The target is a Zymobacter protein listed under the name 3'-phosphoadenosine 5'-phosphosulfate, and the chain used here may be just one domain of it. Its binding site spreads across strands, loops and short helical stretches, mixing acidic side chains with methionines, tyrosines and exposed backbone.

Target sequence: MTRKVWAFLSTILLLVGLSSARADDGRCWEWDRTGPAIMQDTRASGAYLQLGNDMESNDIIPYLTFPSFPLCQSDDEMAYQVRPLGVGQINGKPLHFAYRCMGGRDLELMGQNPEDISIIVATIASQQPIEMRVGVHSFRGANCNGLDALKVTEQRMLL

The starting design is a 77-residue helical minibinder: SLLEELPEEVRKIIEKYPLKKRDRVLYFIFFGLGMKRAGKSKEEIIHRVEVLAKQAGVSPEEIKRFAELVELVLDNN

Predicted complex (target, then binder):
């Protein structure tokens, strides 16, 4: 096993690593200078996951939005109320979702209880690909930079 | 922080608020910026901010001020 074979193996490993990173299609978390981090669905469904915050505690709350959702056909103020939705899953783990309608037929989902929110945040921190499902609807995100997205969100919440 | 990255005109107004009111208006600014990045129109964003602020118990006068600040941020970002 000479230097030539060792250098060849090192080159292959680098190319495989670069190919894997580029295969993510760049649909990990994205943010600009001032706004929240957002990760769009890899299938271009219009769904997106957003790192928002709780108005009272300022804790990070992941929000999942589905556009053009039949449940959200009214634009009255009662449609904006947070309501229980039921059990869904993230990466096979069950959790309870709450929802609200956000006008224009958008459905916004969040963890119903602090425990559910924690499951979503922990999954983001794992930087593993994310699959979230509720009923017939699903979201998929690459999540390759989940820790950076959480860090930038925390920094933006400081006064 | 978000406050430090806002347009100077907006930052100066918000800095005069008590800390709890400051956190509240920054919440709506952050919410609006997220919707802008998600491709929502300015009109839709302002409407959603107004509805959510009303549900949070913000007075009509302060809702108008918050919406104006959000709009100014959206126009400058």
């Amino acid at each position: 096993m000479t230097r030539k074979v060792w250098a060849f193996l090192s080159t292959i490993l680098l190319l495989v690593g670069l190919s894997s990173a580029r295969a993510d299609d760049g649909r990990c978390w994205e943010w600009d200078r001032t706004g929240p981090a957002i990760m769009q669905d890899t299938r271009a469904s219009g769904a997106y996951l957003q790192l928002g915050n709780d108005m009272e505690s300022n804790d990070i709350i992941p929000y999942l939005t589905f556009p053009s959702f039949p449940l959200c056909q009214s634009d009255d103020e009662m449609a904006y109320q947070v309501r229980p939705l039921g059990v869904g899953q993230i990466n096979g783990k069950p959790l309870h979702f709450a929802y609200r309608c956000m006008g224009g037929r958008d459905l916004e989902l969040m963890g119903q209880n602090p425990e559910d929110i924690s499951i979503i945040v922990a999954t983001i921190a794992s930087q593993q690909p994310i699959e979230m499902r509720v009923g017939v609807h699903s979201f998929r995100g690459a999540n390759c930079n989940g820790l950076d997205a959480l860090k930038v969100t925390e920094q933006r919440m400081l006064l | 922080s978000l406050l430090e990255e806002l347009p100077e005109e907006v930052r100066k107004i918000i800095e005069k608020y008590p800390l709890k009111k400051r956190d509240r208006v920054l919440y709506f600014i952050f919410f609006g910026l997220g919707m802008k990045r998600a491709g929502k129109s300015k009109e839709e964003i302002i409407h959603r901010v107004e509805v959510l602020a009303k549900q949070a118990g913000v007075s009509p006068e302060e809702i108008k001020r918050f919406a104006e600040l959000v709009e100014l941020v959206l126009d400058n970002n």

The binder's second helix lies across the target's Gly35, Pro36 and Met55, its third helix faces the target's Glu77, Tyr80 and Asp106, and its N-terminus reaches the target's Arg156 and Leu158. Every structure and outcome here comes from a prediction model, with no binding measured. Each mutant is made from, and compared with, the best design so far, called the incumbent.

## Mutant 1: positions 38 and 48

Ala38 to Val and Arg48 to Glu together make predicted binding much stronger. Val38, on the second helix, rests against target Tyr48 as alanine did. On the third helix, Arg48 formed a salt bridge with target Asp106 and hydrogen bonds to the backbone of Met102 and Gly103. Glu48 keeps the Gly103 bond and leans on target Tyr80 instead.

Binder Glu44 also loses its unfavorable closeness to Asp106. That relief, or fuller packing by valine, may outweigh the lost salt bridge, though neither mutation can take the credit alone. Both carry forward in the new incumbent.

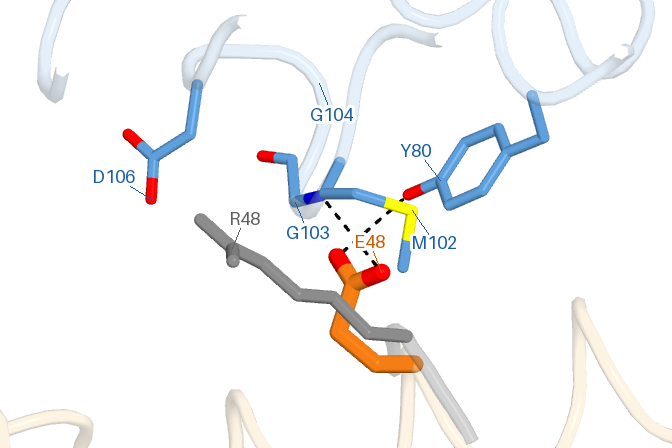
Arg48 to Glu near target Tyr80, Met102, Gly103 and Asp106, with the old side chain gray, the new one orange and target residues blue. Dashes in these pictures mark polar contacts in a single prediction; the text counts only contacts that most of the models share.

## Mutant 2: positions 2 and 28

With Leu2 to Gln and Phe28 to Ile, the design ranks far lower. Leu2, in the N-terminal loop, touched target Thr34 and Arg156, while Phe28, on the second helix, covered target Met55. The model can no longer place the binder confidently. Weakening two separate hydrophobic contacts is a plausible cause.

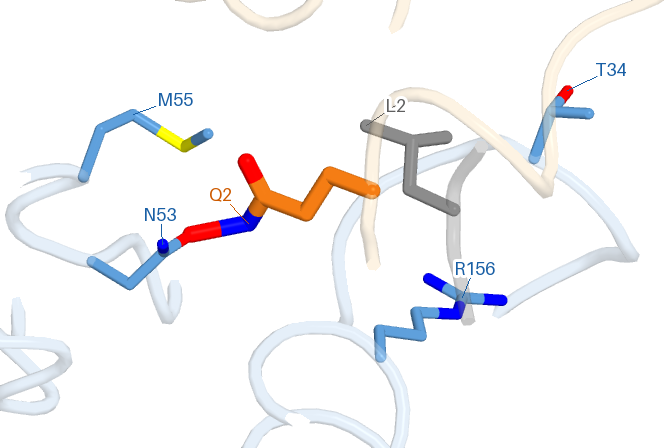
Leu2 to Gln, shown with target Thr34, Asn53, Met55 and Arg156.

## Mutant 3: positions 48 and 52

Glu48 to Lys and Leu52 to Phe, both on the third helix, decrease predicted affinity. Lys48 restores the salt bridge to target Asp106 but leaves Tyr80. Phe52 keeps leucine's contact with Tyr80 and extends to target Arg100 and Met102. Meanwhile, the binder's N-terminus slips along the target, trading its backbone bond with Arg156 for one with Met157. The added contacts evidently do not pay for the rearrangement.

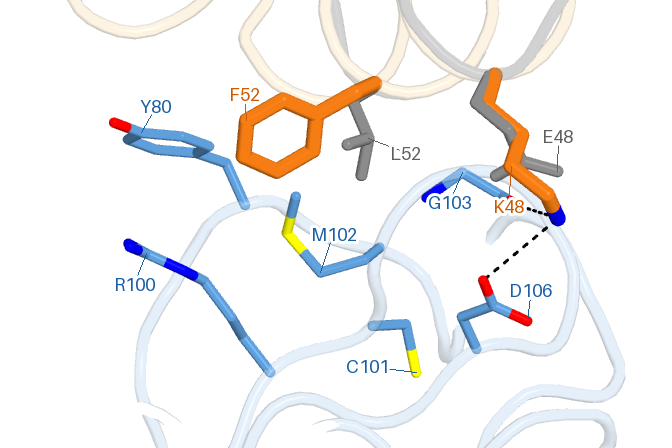
Glu48 to Lys and Leu52 to Phe near target Tyr80, Arg100, Met102 and Asp106, with the old binder laid onto the new pose.

## Mutant 4: position 31

Predicted binding is far weaker after Phe31 to Tyr. The phenylalanine projects from the second helix onto target Met102, and with tyrosine the binder has no reliable placement. The only addition is a hydroxyl, so there may be no room for anything longer at the tip of this ring.

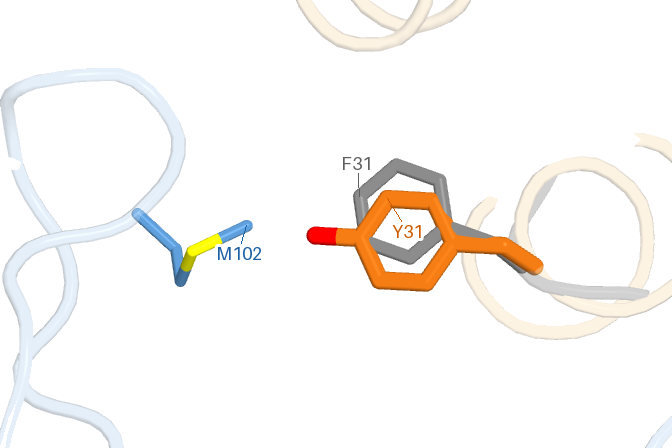
Phe31 to Tyr beside target Met102, with the mutant laid onto the incumbent's pose.

## Mutant 5: positions 28 and 37

Phe28 to Tyr paired with Arg37 to Lys brings a large decrease in predicted affinity. Tyr28 fails to hold phenylalanine's contact with target Met55. Farther along the second helix, Lys37 still touches target Ile38, but exchanges arginine's hydrogen bond to the Glu30 backbone for packing on Glu30 and a salt bridge with Asp32. Binder Tyr27 also lets go of target Asn53. A looser grip around Met55 could explain the drop, though Lys37 may share the blame.

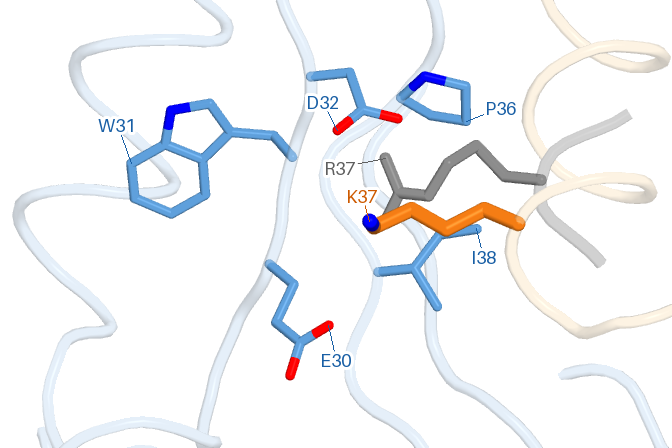
Arg37 to Lys among target Glu30, Trp31, Asp32, Pro36 and Ile38.

## Mutant 6: positions 27 and 54

Changing Tyr27 to Arg and Lys54 to Leu gives a design that ranks lower. Tyr27 spread its ring from the second helix over target Asn53, Asp54 and Met55. Arginine retains only Met55, adding a hydrogen bond to Asn58. On the third helix, uncharged Leu54 cannot replace lysine's salt bridge with target Glu77. Either loss could account for the result.

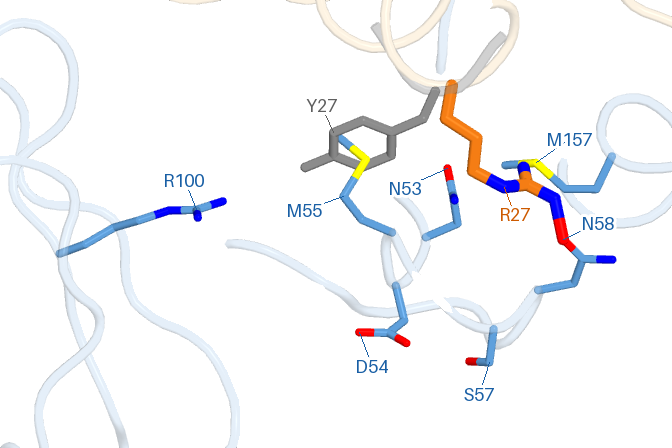
Tyr27 to Arg beside target Asn53, Asp54, Met55 and Asn58.

## Mutant 7: positions 1 and 40

Ser1 to Phe and Lys40 to Arg leave predicted binding much weaker. Ser1 sat against target Leu158, and Lys40, in the loop between the second and third helices, paired with target Asp106. The mutant's position on the target becomes uncertain. Arginine preserves the charge, so added bulk at either site is a possible culprit.

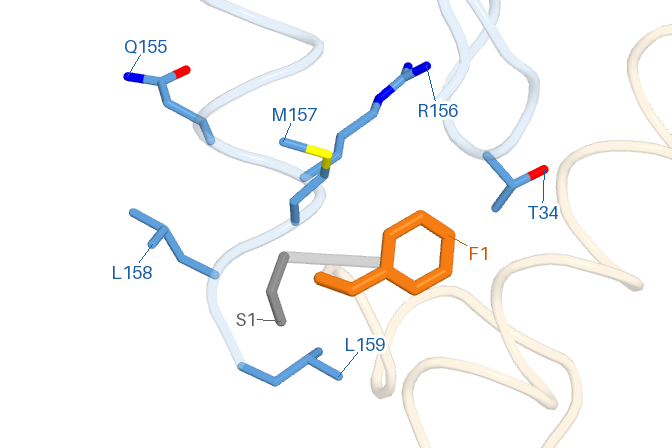
Ser1 to Phe, shown with target Thr34, Arg156, Met157 and Leu158.

## Mutant 8: positions 5 and 37

The combination of Glu5 to Gln and Arg37 to Lys ranks far lower. Glu5, near the N-terminus, formed a salt bridge with target Arg33 that neutral glutamine cannot make. Arg37 bonded to the backbone of target Glu30. No convincing pose emerges. Both mutants containing Lys37 fare badly, which casts suspicion on it without isolating it.

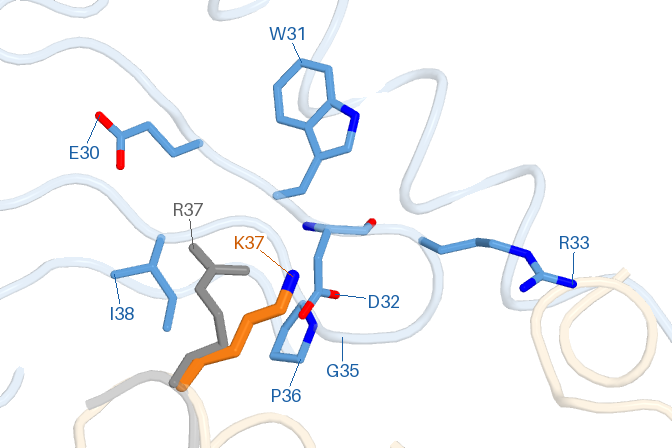
Arg37 to Lys near target Glu30, Asp32 and Ile38, with the mutant laid onto the incumbent's pose.

## Mutant 9: position 2

Leu2 to Phe decreases predicted affinity. The ring still touches target Thr34 and Arg156, but the backbone hydrogen bond to Arg156 disappears, and binder Ser1 leaves target Leu158. The larger side chain probably pushes the N-terminus out of alignment. Elsewhere, target Arg105 gains a salt bridge with binder Glu44 but comes close to the like-charged Lys40.

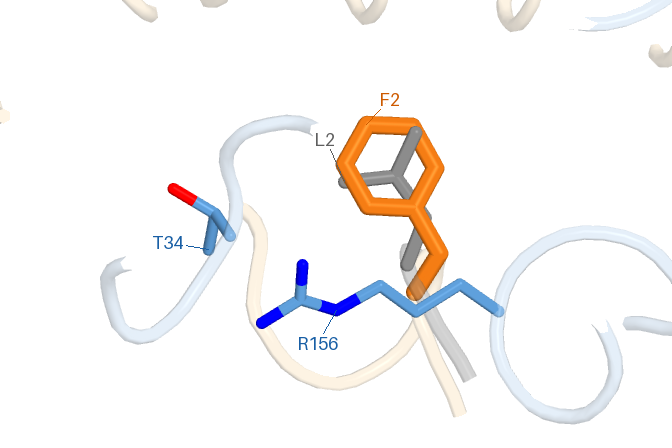
Leu2 to Phe beside target Thr34 and Arg156.

## Mutant 10: position 40

On its own, Lys40 to Tyr makes predicted binding far weaker. Tyrosine removes the positive charge that paired this loop with target Asp106, and the model loses confidence in where the binder sits. The lost salt bridge is a likely contributor, although the bulky ring may also fit poorly.

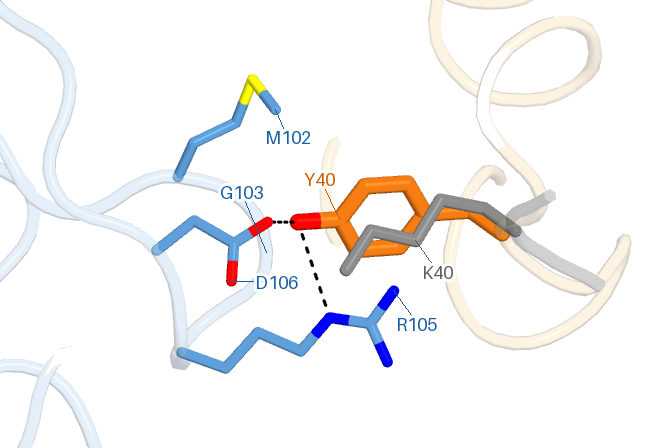
Lys40 to Tyr near target Met102, Gly103, Arg105 and Asp106.

## Mutant 11: position 2

Predicted affinity decreases sharply with Leu2 to Ala. Alanine still touches target Arg156 but loses both the backbone bond to it and the contact with Thr34. Binder Leu6 now meets Thr34, while Ser1, Tyr27 and Phe30 each give up some packing. Since phenylalanine also does worse here, leucine seems to be the size that holds the N-terminus in line.

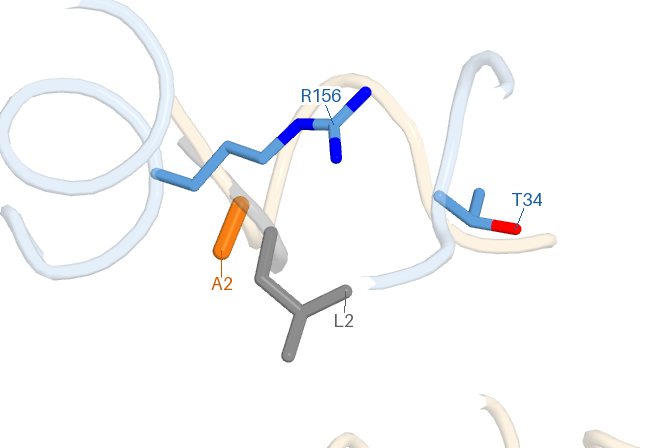
Leu2 to Ala beside target Thr34 and Arg156.

## Mutant 12: positions 34 and 52

Gly34 to Asp and Leu52 to Asp produce a mutant that ranks much lower. Gly34, on the second helix, only grazed target Pro36, Ile38 and Gln50, while Leu52 lay against target Tyr80. The model finds no dependable arrangement. One aspartate may crowd a close approach, and the other puts a charge where a hydrophobic side chain met an aromatic ring.

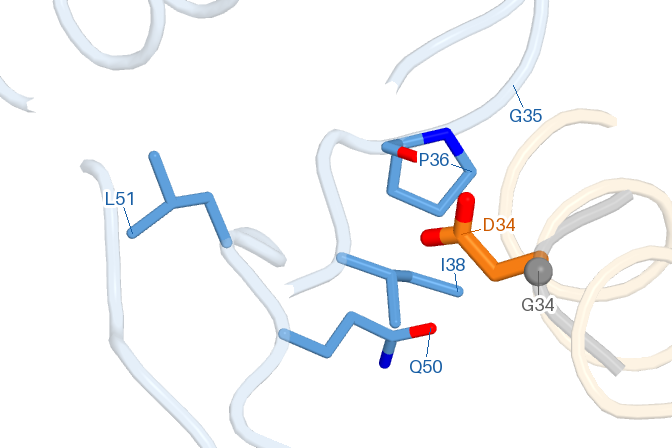
Gly34 to Asp near target Pro36, Ile38 and Gln50, with the mutant laid onto the incumbent's pose.

## Mutant 13: position 26

Leu26 to Tyr results in far weaker predicted binding. This second-helix leucine only brushed target Leu159, yet replacing it leaves the binder without a trustworthy pose. So slight a contact does not explain the result, and the ring may instead disturb the binder's own packing.

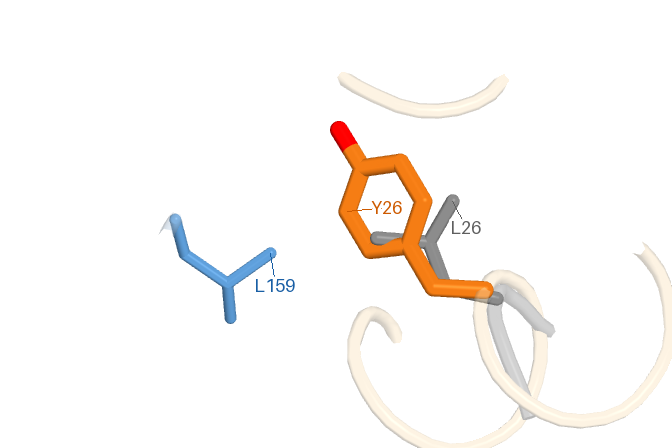
Leu26 to Tyr beside target Leu159, with the mutant laid onto the incumbent's pose.

## Mutant 14: position 23

Asp23 to Arg greatly increases predicted affinity. The aspartate, early in the second helix, scarcely reached target Leu159. Arginine lies against target Glu56, Asn58 and Leu159 and hydrogen bonds to the Glu56 backbone. Binder Leu19 and Arg24 also gain contacts, with target Leu159 and Met55 respectively, although Glu48 loses its bond to target Gly103.

A long, positive side chain plausibly suits this acidic loop better than a short, negative one. Arg23 carries forward, and this mutant becomes the incumbent.

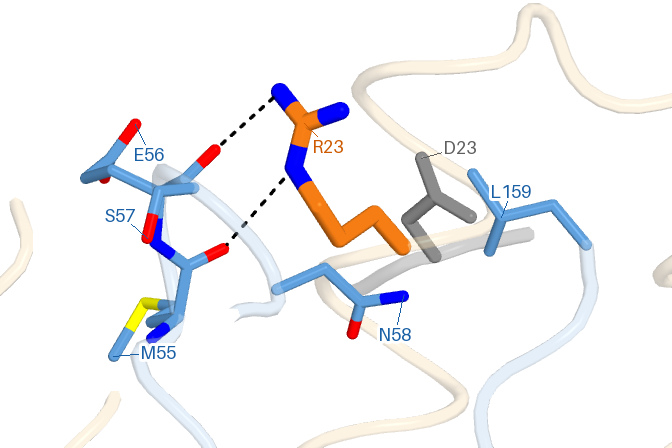
Asp23 to Arg among target Met55, Glu56, Asn58 and Leu159.

## Mutant 15: positions 1 and 31

With Ser1 to Asn and Phe31 to Glu, predicted affinity is essentially unchanged. Asn1 touches target Leu158 as serine did. Glu31 gives up the contact with target Met102, and binder Arg23 loses part of its hold, while Arg37 gains a bond to the backbone of target Pro36. The ring at position 31 thus looks dispensable in this incumbent, suggesting that tyrosine's earlier problem was fit more than polarity.

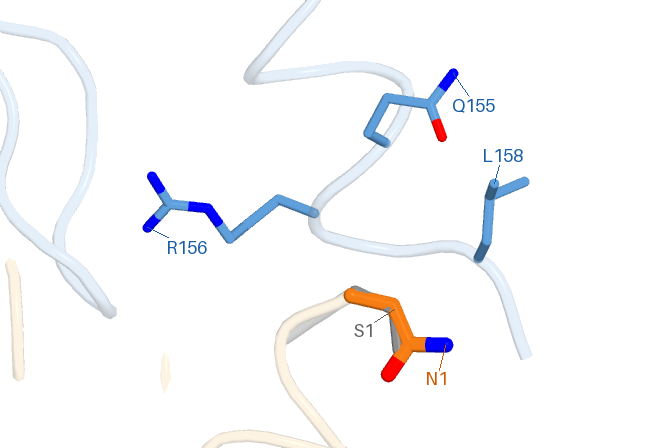
Ser1 to Asn beside target Gln155, Arg156 and Leu158.

## Mutant 16: positions 1 and 50

Ser1 to Asn together with Glu50 to Lys ranks about level with the incumbent. Asn1 again meets target Leu158. Position 50, on the third helix, makes no lasting target contact with either side chain, which probably explains why reversing its charge matters so little.

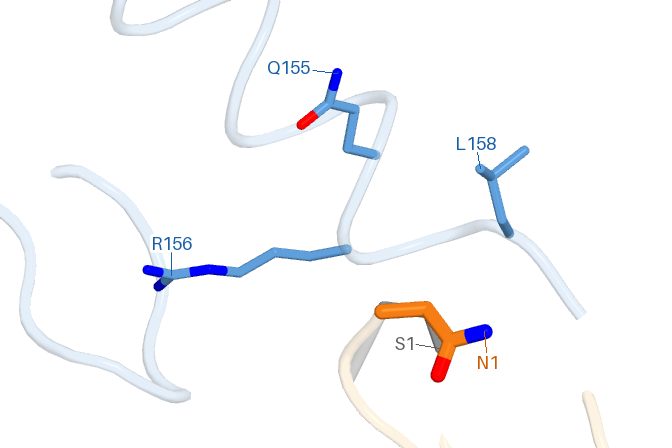
Ser1 to Asn, shown with target Gln155, Arg156 and Leu158.

## Mutant 17: position 1

Ser1 to Asn alone leaves predicted binding about the same. Both small polar residues rest against target Leu158, and the other contacts hold. This suggests that asparagine was not masking a large effect of Glu31 or Lys50 in the previous mutants. The incumbent keeps its serine.

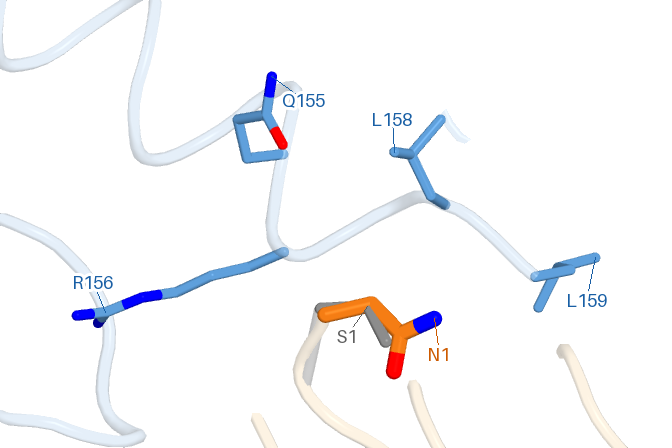
Ser1 to Asn near target Gln155, Arg156, Leu158 and Leu159.

## The resulting design

The best design is mutant 14, which carries Asp23 to Arg, Ala38 to Val and Arg48 to Glu. It ranks far higher than the starting design, and its interface is predicted with confidence.

Final sequence: SLLEELPEEVRKIIEKYPLKKRRRVLYFIFFGLGMKRVGKSKEEIIHEVEVLAKQAGVSPEEIKRFAELVELVLDNN

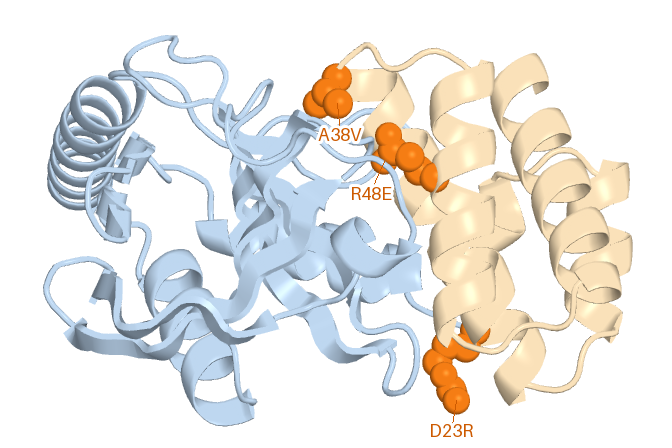
The whole final complex, with the target pale blue, the binder pale orange and the side chains that differ from the start as orange spheres.

## What this target wants

The predictions favor a binder anchored at several separate patches. The clearest preferences are for Arg23, reaching the target's Glu56 loop and Leu159, and for Leu2, fitting against target Thr34 and Arg156 with its backbone bond intact. Lys40, opposite target Asp106, and Leu26, at the edge of the interface, are also worth keeping.

Evidence from paired mutations is less direct. It favors Val38 against target Tyr48, Glu48 and Leu52 against target Tyr80, and the rings of Tyr27 and Phe28 over target Met55. It also supports keeping Gly34 small, Arg37 near target Ile38, and the salt bridges from Glu5 to target Arg33 and from Lys54 to target Glu77.

Position 1 accepts serine or asparagine, position 50 either charge, and position 31 phenylalanine or glutamate. The predictions argue against tyrosine at 26, 31 or 40 and against shrinking or enlarging Leu2. They also discourage chasing a new salt bridge at the expense of existing packing, since both mutants that introduce a lysine to make one rank lower.